Antibody Fv design against Escherichia coli Rof

The surface covered by the binder on Escherichia coli protein Rof consisted of a helix near the N-terminus, the loop leading into it, and neighboring strands joined by a short turn. It presented a mixture of charged, polar and nonpolar side chains. All structures and effects on binding described here were computed, so they are plausible guesses and not measurements.

Target sequence: MNDTYQPINCDDYDNLELACQHHLMLTLELKDGEKLQAKASDLVSRKNVEYLVVEAAGETRELRLDKITSFSHPEIGTVVVSES

Starting Fv: VH: EVQLVESGAEVKKPGSSVKVSCKASGYTFSKYYHHWVRQAPGQGLEWMGGIRALYGSTYYAQKFQGRVTITADESTSTAYMELSSLRSEDTAVYYCARDGRGPHHYLDVWGQGTTVTVSS VL: QSALTQPASVSGSLGQSVTISCTGTSSDVGGLDFLSWYQQHPGKAPNLMIYETNRQSGVSNRFSGSKSGNTASLTISGLQAEDEADYYCSSYLNYRTFVFGGGTKLTVL

In silico complex, binder last:
């Protein structure tokens, strides 16, 4: 089962922190194949599972970091998320 | 060789300010959070705030909001903590400490501590 | 009020085991996220001992950490005189803050 949370690479985490601090509109691809554009607003942790909080079309979502395939923005480039 | 070295002891009057420095060596300063933790005589540890130099992001404990300013100078790998409007209860040892990178949040490297004494 | 509650003191004899507890008392710290333990000898800076259930490099295997529900425990086996110190637990909250327990003074008899 791949549902156990796997921490992501520290450099990839750093890029998500930058995106949140600057409120960047990211192009995201998720491991289930969903693609979306959403504003990065925060990184949160619950019970040692980490989430990216995003806003899209007036809706707030929490995306598990280990379920993100990639994210991109002109300031960051494209980051393919890897395990730590 | 990872270490944090703090500035020397300070004696201050009530109402003044103190600025403590914390120089890092042995690692890439900007990639880590640096925090300030104080300990009054005979008391426990009290987190004051932290900074990530790469982003300039600062976080403060509510108790110190408005009195504490935490800054960093990446070119010298040095973090600073300034506490204003000092009172006698601010007499304490002030520690700087390094936070782990990314999702790892524990204080793995500590400075030696800076004693600040506030007396009239 | 500290959101992490520790006993003020514990004691044990040389060679025995002791356990120091740390309990989250609010919704913010009840999960004890990123729970860590620090040892502080008199006049010295704190030193990281345990993060979650892992020992920091250089820490004796006599020290172990565990967590169940809203309570974490630091267990020190084979007590030695140098274990006499203050011990603090800490948690890291979603708002990028650290919270410390009130500390526990360990006396070795």

Residues are numbered sequentially along each chain, not by an antibody scheme. A script chose the substitutions, and each candidate was made from and compared with the parent sequence, meaning the best design up to that point. The starting Fv had no reliably predicted placement on Rof, so its contacts could not be assigned.

Light-chain N94->Y, in CDR-L3, left the score about level. A small amide became a large aromatic side chain, but the Fv's position on the target remained uncertain, and no contact could be credited to either residue. The parent sequence was kept.

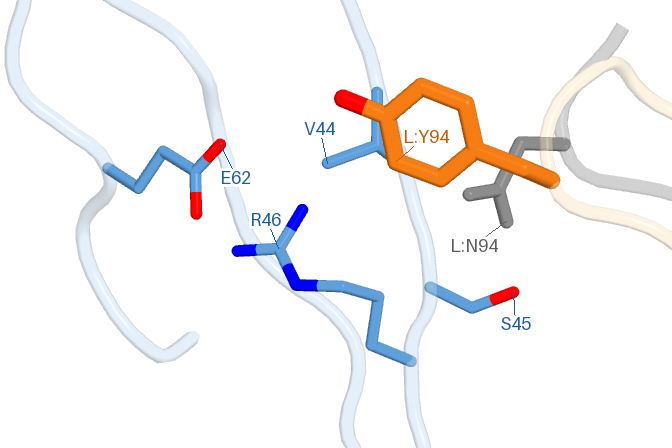
Light-chain N94->Y near target V44, S45, R46 and E62, with the old side chain in gray, the new one in orange and target residues in blue. Here and below, any dashes link polar atoms that lie close in one sampled model; the text counts only contacts that most of the models share.

Heavy-chain G56->Q, in CDR-H2, was probably inferior by the score and was dropped. Glycine allows backbone conformations that are difficult for other residues, so glutamine may have strained the loop. There was no dependable complex against which to check this idea.

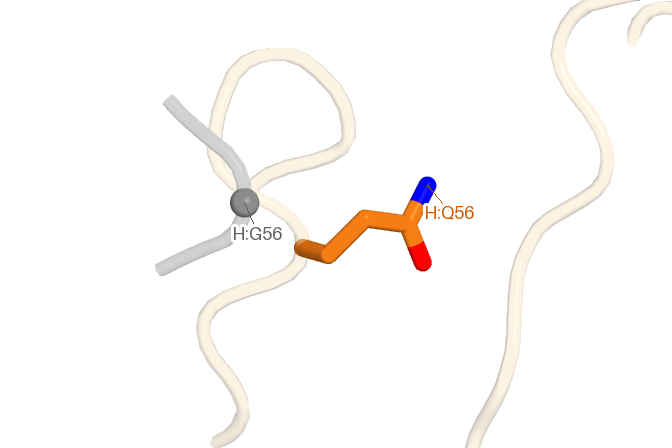
Heavy-chain G56->Q, with no target residue near enough to be drawn.

Light-chain N94->E was computed to be roughly neutral and was not adopted. As with tyrosine at this position, the negatively charged side chain left the binding orientation unresolved.

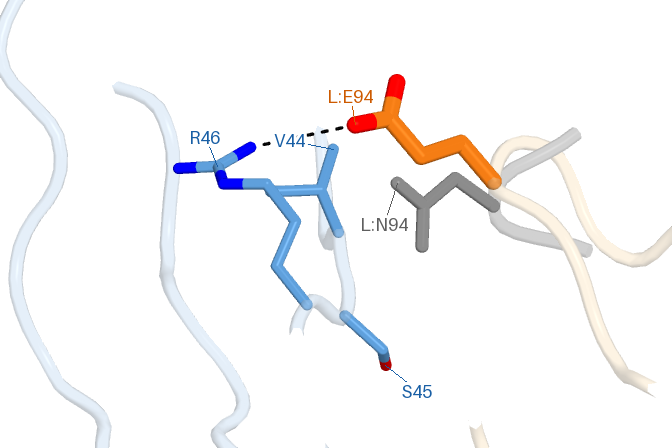
Light-chain N94->E beside target V44, S45 and R46.

For light-chain D33->W, in CDR-L1, the predicted effect was probably negative. The substitution exchanged a short carboxylate for a bulky indole, and with neither version placed reliably, the loss of charge could not be separated from the gain in size. Aspartate was retained.

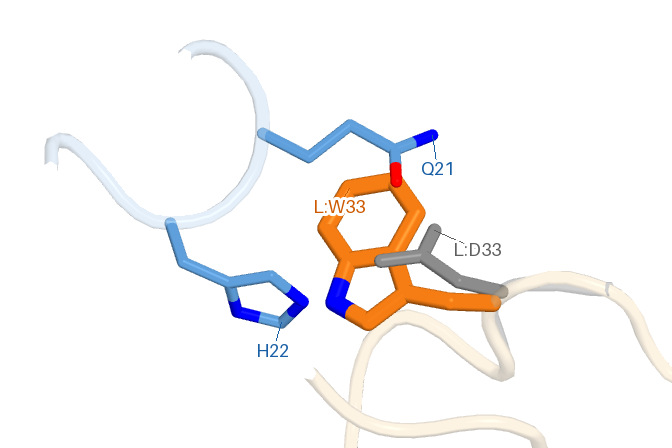
Light-chain D33->W with target Q21 and H22, the parent Fv being overlaid on the candidate's pose.

Heavy-chain Y33->H + light-chain N94->L was computed to be probably unfavorable. The pair put a smaller ring in CDR-H1 and removed a side chain capable of hydrogen bonding from CDR-L3. No trustworthy contacts were available to show which mattered, and both were discarded.

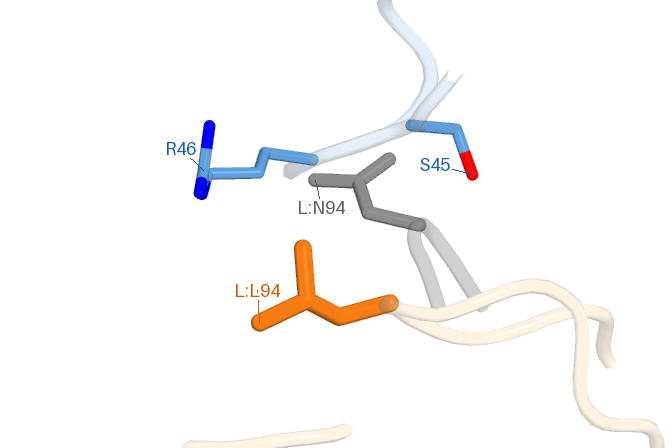
Light-chain N94->L with target S45 and R46, the parent Fv being overlaid on the candidate's pose.

Light-chain F34->Y + light-chain N94->G was likely inferior by the score. It added a hydroxyl to a CDR-L1 ring and removed a CDR-L3 side chain, which may have loosened that loop. The modelled complex was too uncertain to explain the result, and the parent sequence stood.

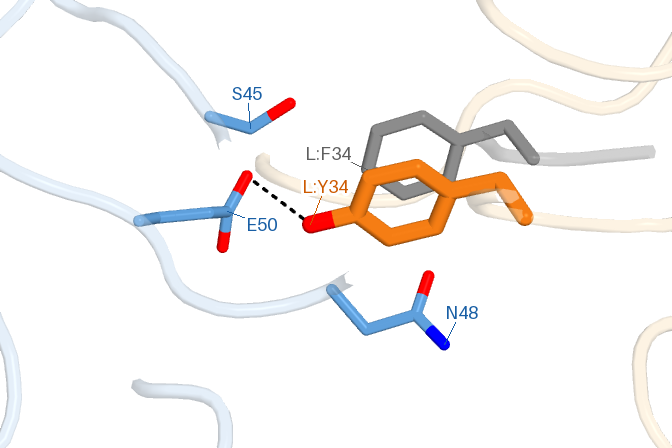
Light-chain F34->Y near target S45, N48 and E50.

Light-chain N94->I probably had a negative predicted effect and was not kept. Isoleucine is nonpolar and branches close to the backbone. Since tyrosine and glutamate had been tolerated here, loss of the amide alone seemed an insufficient explanation, and there were no firm contacts to suggest another.

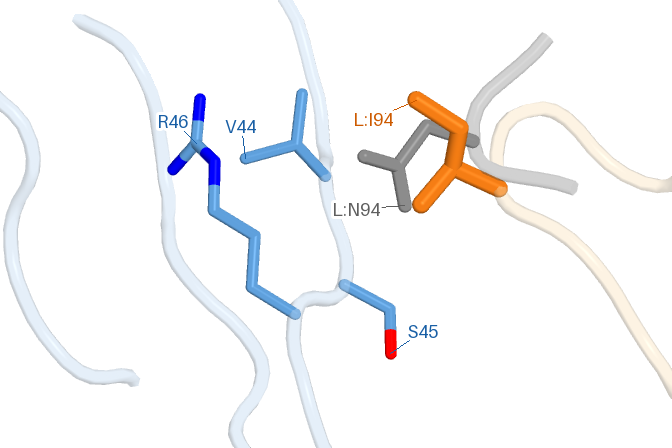
Light-chain N94->I beside target V44, S45 and R46.

Heavy-chain P103->I, in CDR-H3, was computed to be unfavorable, though with some doubt. The position stayed aliphatic but lost the backbone constraint of the proline ring. The Fv still had no well-defined seat on Rof, so the cause was unclear, and proline stayed.

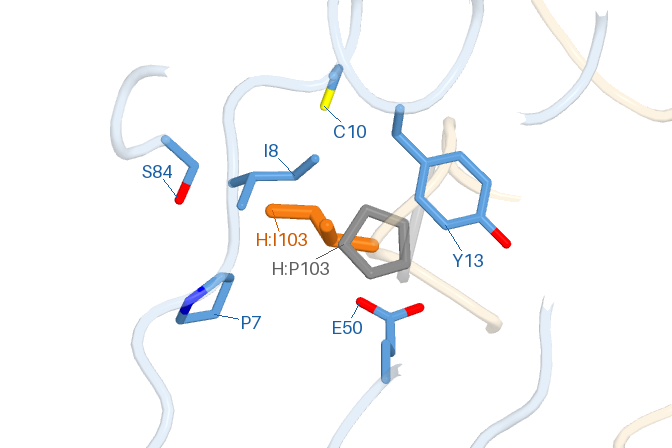
Heavy-chain P103->I among target P7, I8, C10, Y13, E50 and S84.

Heavy-chain Y55->N + heavy-chain P103->I was probably inferior by the score and was set aside. Here the same CDR-H3 substitution came with the loss of an aromatic ring from CDR-H2. The isoleucine had given a similar result alone and the orientation remained doubtful, so little could be concluded about the asparagine.

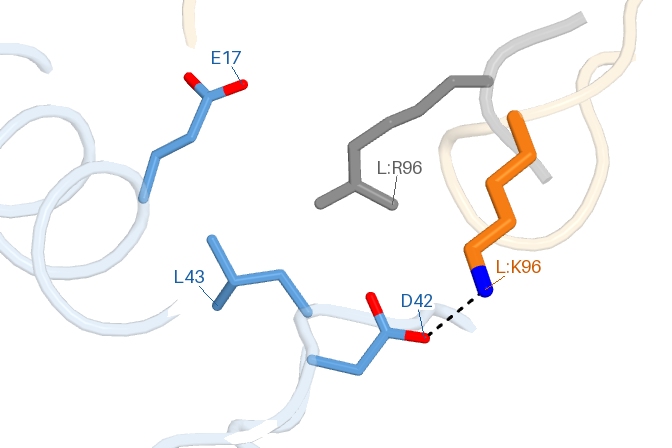
Light-chain R96->K near target E17, D42 and L43.



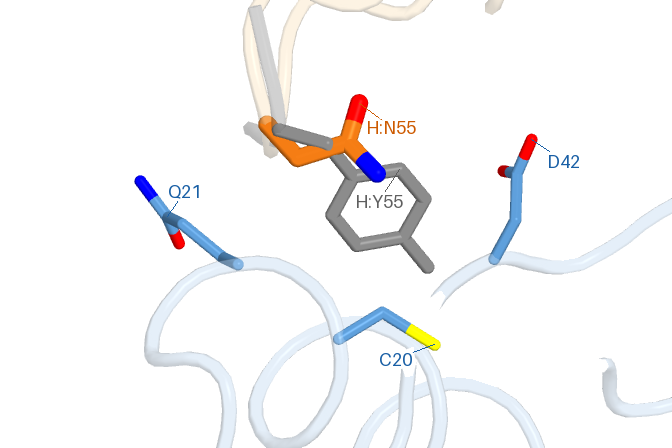
Heavy-chain Y55->N with target C20, Q21 and D42, the parent Fv being overlaid on the candidate's pose.

Light-chain R96->K, in CDR-L3, which was tried just before that paired candidate, made no appreciable difference to the score. It preserved the positive charge, left the placement ambiguous and was not adopted.

For heavy-chain R52->H + light-chain R96->N, the predicted effect was likely negative. Arginines in CDR-H2 and CDR-L3 both became shorter, largely uncharged residues. Losing positive charge could be a disadvantage against an acidic target, but no reliable contacts supported that inference. Neither substitution was carried forward.

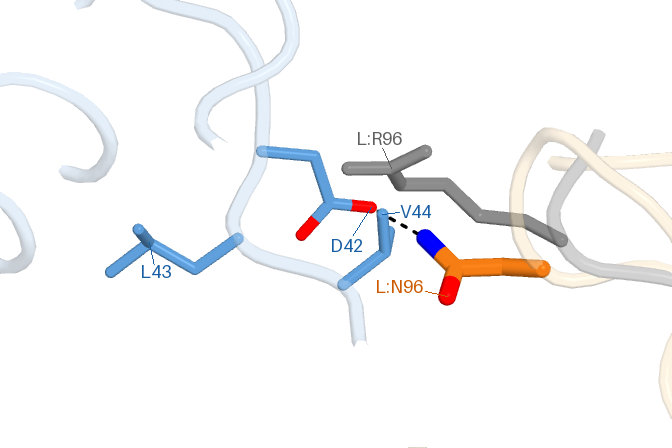
Light-chain R96->N with target D42, L43 and V44, the parent Fv being overlaid on the candidate's pose.

Heavy-chain R52->K was superior by the score and became the parent sequence. Whereas no contacts could be assigned to the arginine, the lysine formed salt bridges with target D14 and E17, which lie about one turn apart on the helix. Both residues are positively charged, so charge alone did not account for the gain. The compact ammonium group of lysine may have fitted between the carboxylates more readily than the broad, flat guanidinium of arginine.

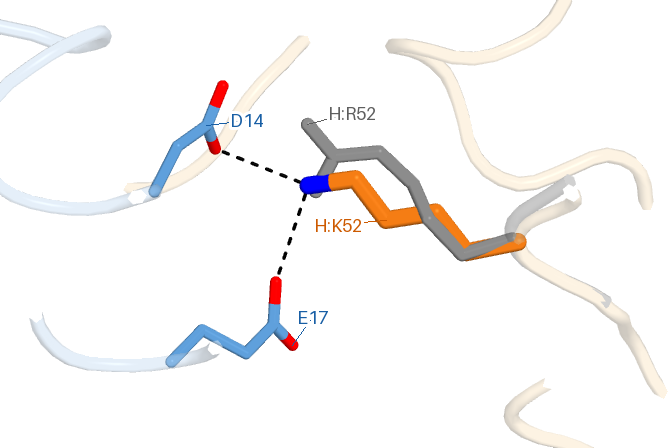
Heavy-chain R52->K beside target D14 and E17.

Heavy-chain H104->E + light-chain N94->E was computed to be about neutral and was not retained. Heavy-chain H104, in CDR-H3, had only grazed target C10, and its replacement made no persistent contact. Light-chain E94 still lay against target V44 but lacked the asparagine's hydrogen bond to the backbone of target S45. Elsewhere, light-chain Y92 came to rest on target S45, while heavy-chain Y55 lost its packing against target E17 and Q21, and heavy-chain P103 lost its contact with target P7. The contacts did not explain why these losses cost so little.

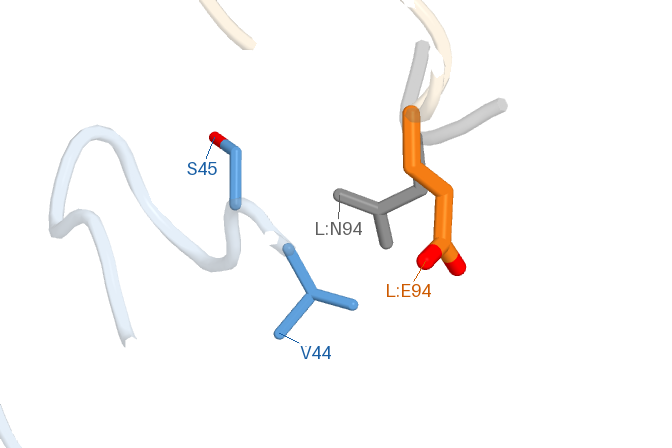
Light-chain N94->E next to target V44 and S45.

Heavy-chain H105->K, also in CDR-H3, scored on a par with the parent sequence. The histidine had made only marginal contact with target Y13 and E50, whereas the lysine hydrogen-bonded to the former and formed a salt bridge with the latter. Heavy-chain Y55 shifted its packing from target Q21 to D14, and heavy-chain S57 and Y59 settled against target Q21. However, heavy-chain Y33 lost both its hydrogen bond and its packing with target E17. The gains and losses may have cancelled, and histidine was kept.

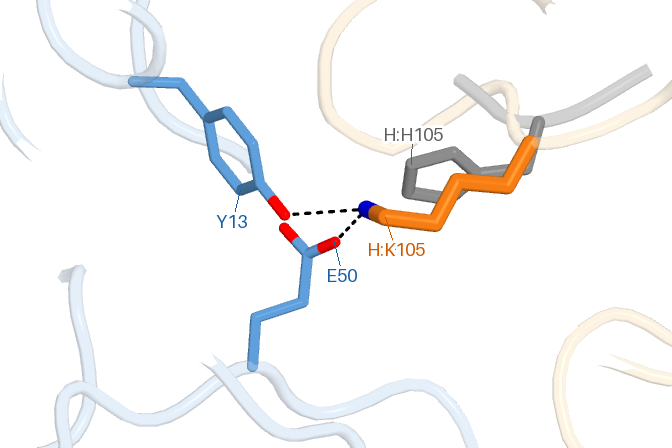
Heavy-chain H105->K with target Y13 and E50.

Heavy-chain S57->A + light-chain Y95->R had a positive predicted effect, and both substitutions entered the parent sequence. In CDR-H2, the serine's hydrogen bond to target Q21 gave way to a faint contact from alanine. In CDR-L3, a tyrosine with no consistent partner became an arginine that formed a salt bridge with target D42, on a strand. Pairing a long basic side chain with that carboxylate was a plausible source of the gain, but neither substitution was tested alone, so the credit belonged to the pair.

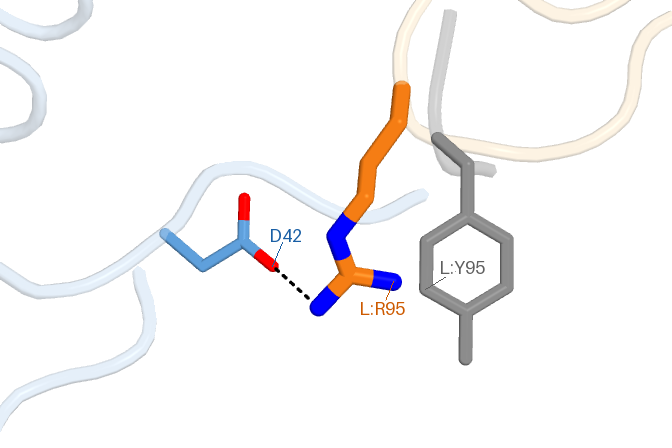
Light-chain Y95->R beside target D42.

Heavy-chain P103->W was computed to be favorable and was carried forward. Proline had rested against target P7, C10 and Y13. Tryptophan kept the contact with target P7, exchanged the others for target Y5, N48 and E50, and hydrogen-bonded to the backbone of target N48. Heavy-chain K31 also gained a salt bridge with target D11. The broad indole appeared to span the gap between the target's N-terminal loop and the turn between its strands. Isoleucine lacks that reach and has no polar side-chain group, which might explain its different result, although it had been tested in an earlier parent sequence.

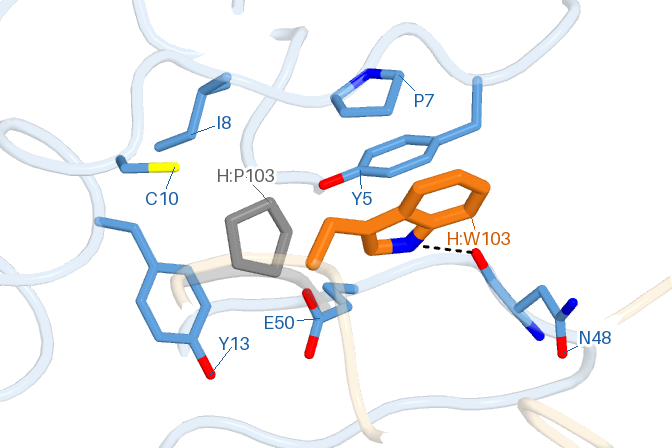
Heavy-chain P103->W among target Y5, P7, I8, C10, Y13, N48 and E50.

Heavy-chain K52->H + light-chain D33->E was far inferior by the score and was rejected. Histidine lost the lysine's salt bridges to target D14 and E17 and found no stable partner. Light-chain E33 preserved the aspartate's hydrogen bonds to the backbone of target K47 and N48 and its packing on target K47, while adding a hydrogen bond to target S45 and contact with target R46. Heavy-chain Y55 moved its hydrogen bond from target E17 to the backbone of target D14, and light-chain R95 gained packing against target D42. Heavy-chain W103 lost its contact with target Y5 and its hydrogen bond to the target N48 backbone. The inability of a short, mostly neutral histidine to pair with the helix carboxylates seemed the likeliest cause, but a contribution from the glutamate could not be excluded.

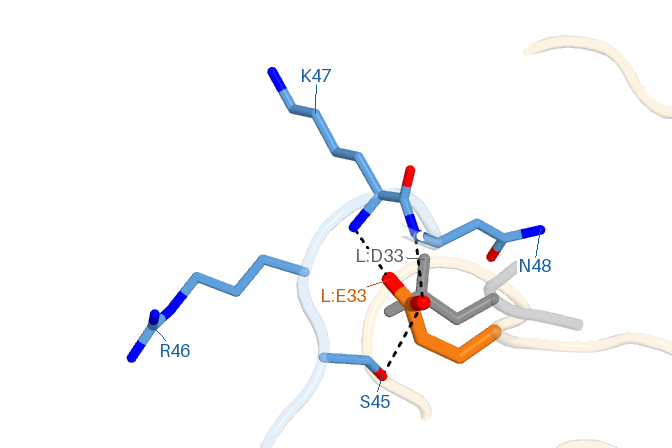
Light-chain D33->E along target S45, R46, K47 and N48.

The best design overall carried heavy-chain R52->K + heavy-chain S57->A + heavy-chain P103->W + light-chain Y95->R. It was far superior to the starting Fv by the score, and its interface was predicted with moderate confidence.

Final Fv: VH: EVQLVESGAEVKKPGSSVKVSCKASGYTFSKYYHHWVRQAPGQGLEWMGGIKALYGATYYAQKFQGRVTITADESTSTAYMELSSLRSEDTAVYYCARDGRGWHHYLDVWGQGTTVTVSS VL: QSALTQPASVSGSLGQSVTISCTGTSSDVGGLDFLSWYQQHPGKAPNLMIYETNRQSGVSNRFSGSKSGNTASLTISGLQAEDEADYYCSSYLNRRTFVFGGGTKLTVL

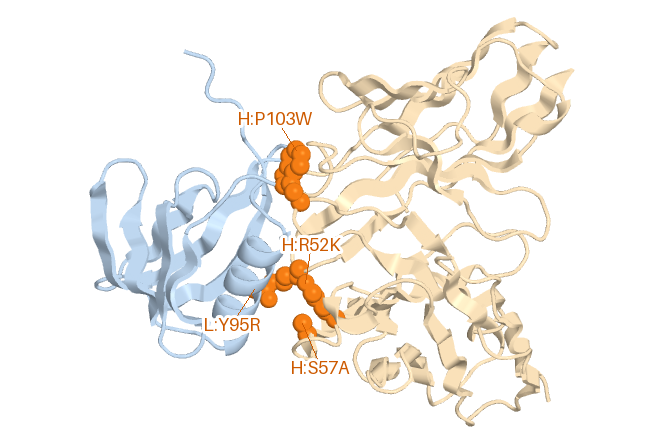
The whole final complex, with Rof in pale blue, the Fv in pale orange and the side chains that differ from the start as orange spheres.

The predictions favored a binder that met the acidic residues of Rof with well-placed basic side chains. Heavy-chain K52, paired with target D14 and E17, was the clearest case, and lysine was preferred to arginine there. In the final model, heavy-chain K31 also paired with target D11, heavy-chain R101 with target D11 and D14, light-chain R96 with target E17, and light-chain R95 with target D42. A large aromatic residue was favored at heavy-chain position 103, where tryptophan reached from target Y5 and P7 across to target N48 and E50.

Aromatic and polar residues completed the modelled interface, although most were never tested individually. Heavy-chain Y33, Y55 and Y59 supplied hydrogen bonds to target E17 or Q21, with the small heavy-chain A57 lying against the latter, and heavy-chain H105 hydrogen-bonded to target E50. Light-chain D33, F34, E52 and N94 engaged the stretch from target V44 to N48 through packing and hydrogen bonds, some of them to its backbone.

The predictions argued tentatively against glutamine at heavy-chain position 56, tryptophan at light-chain position 33, and isoleucine at heavy-chain position 103 or light-chain position 94, all of which were tried before the Fv had a defined placement. Histidine at heavy-chain position 52 appeared only in pairs, one probably unfavorable and the other strongly so. What they favored most clearly was a lysine facing the acidic helix and a tryptophan spanning the adjacent loops.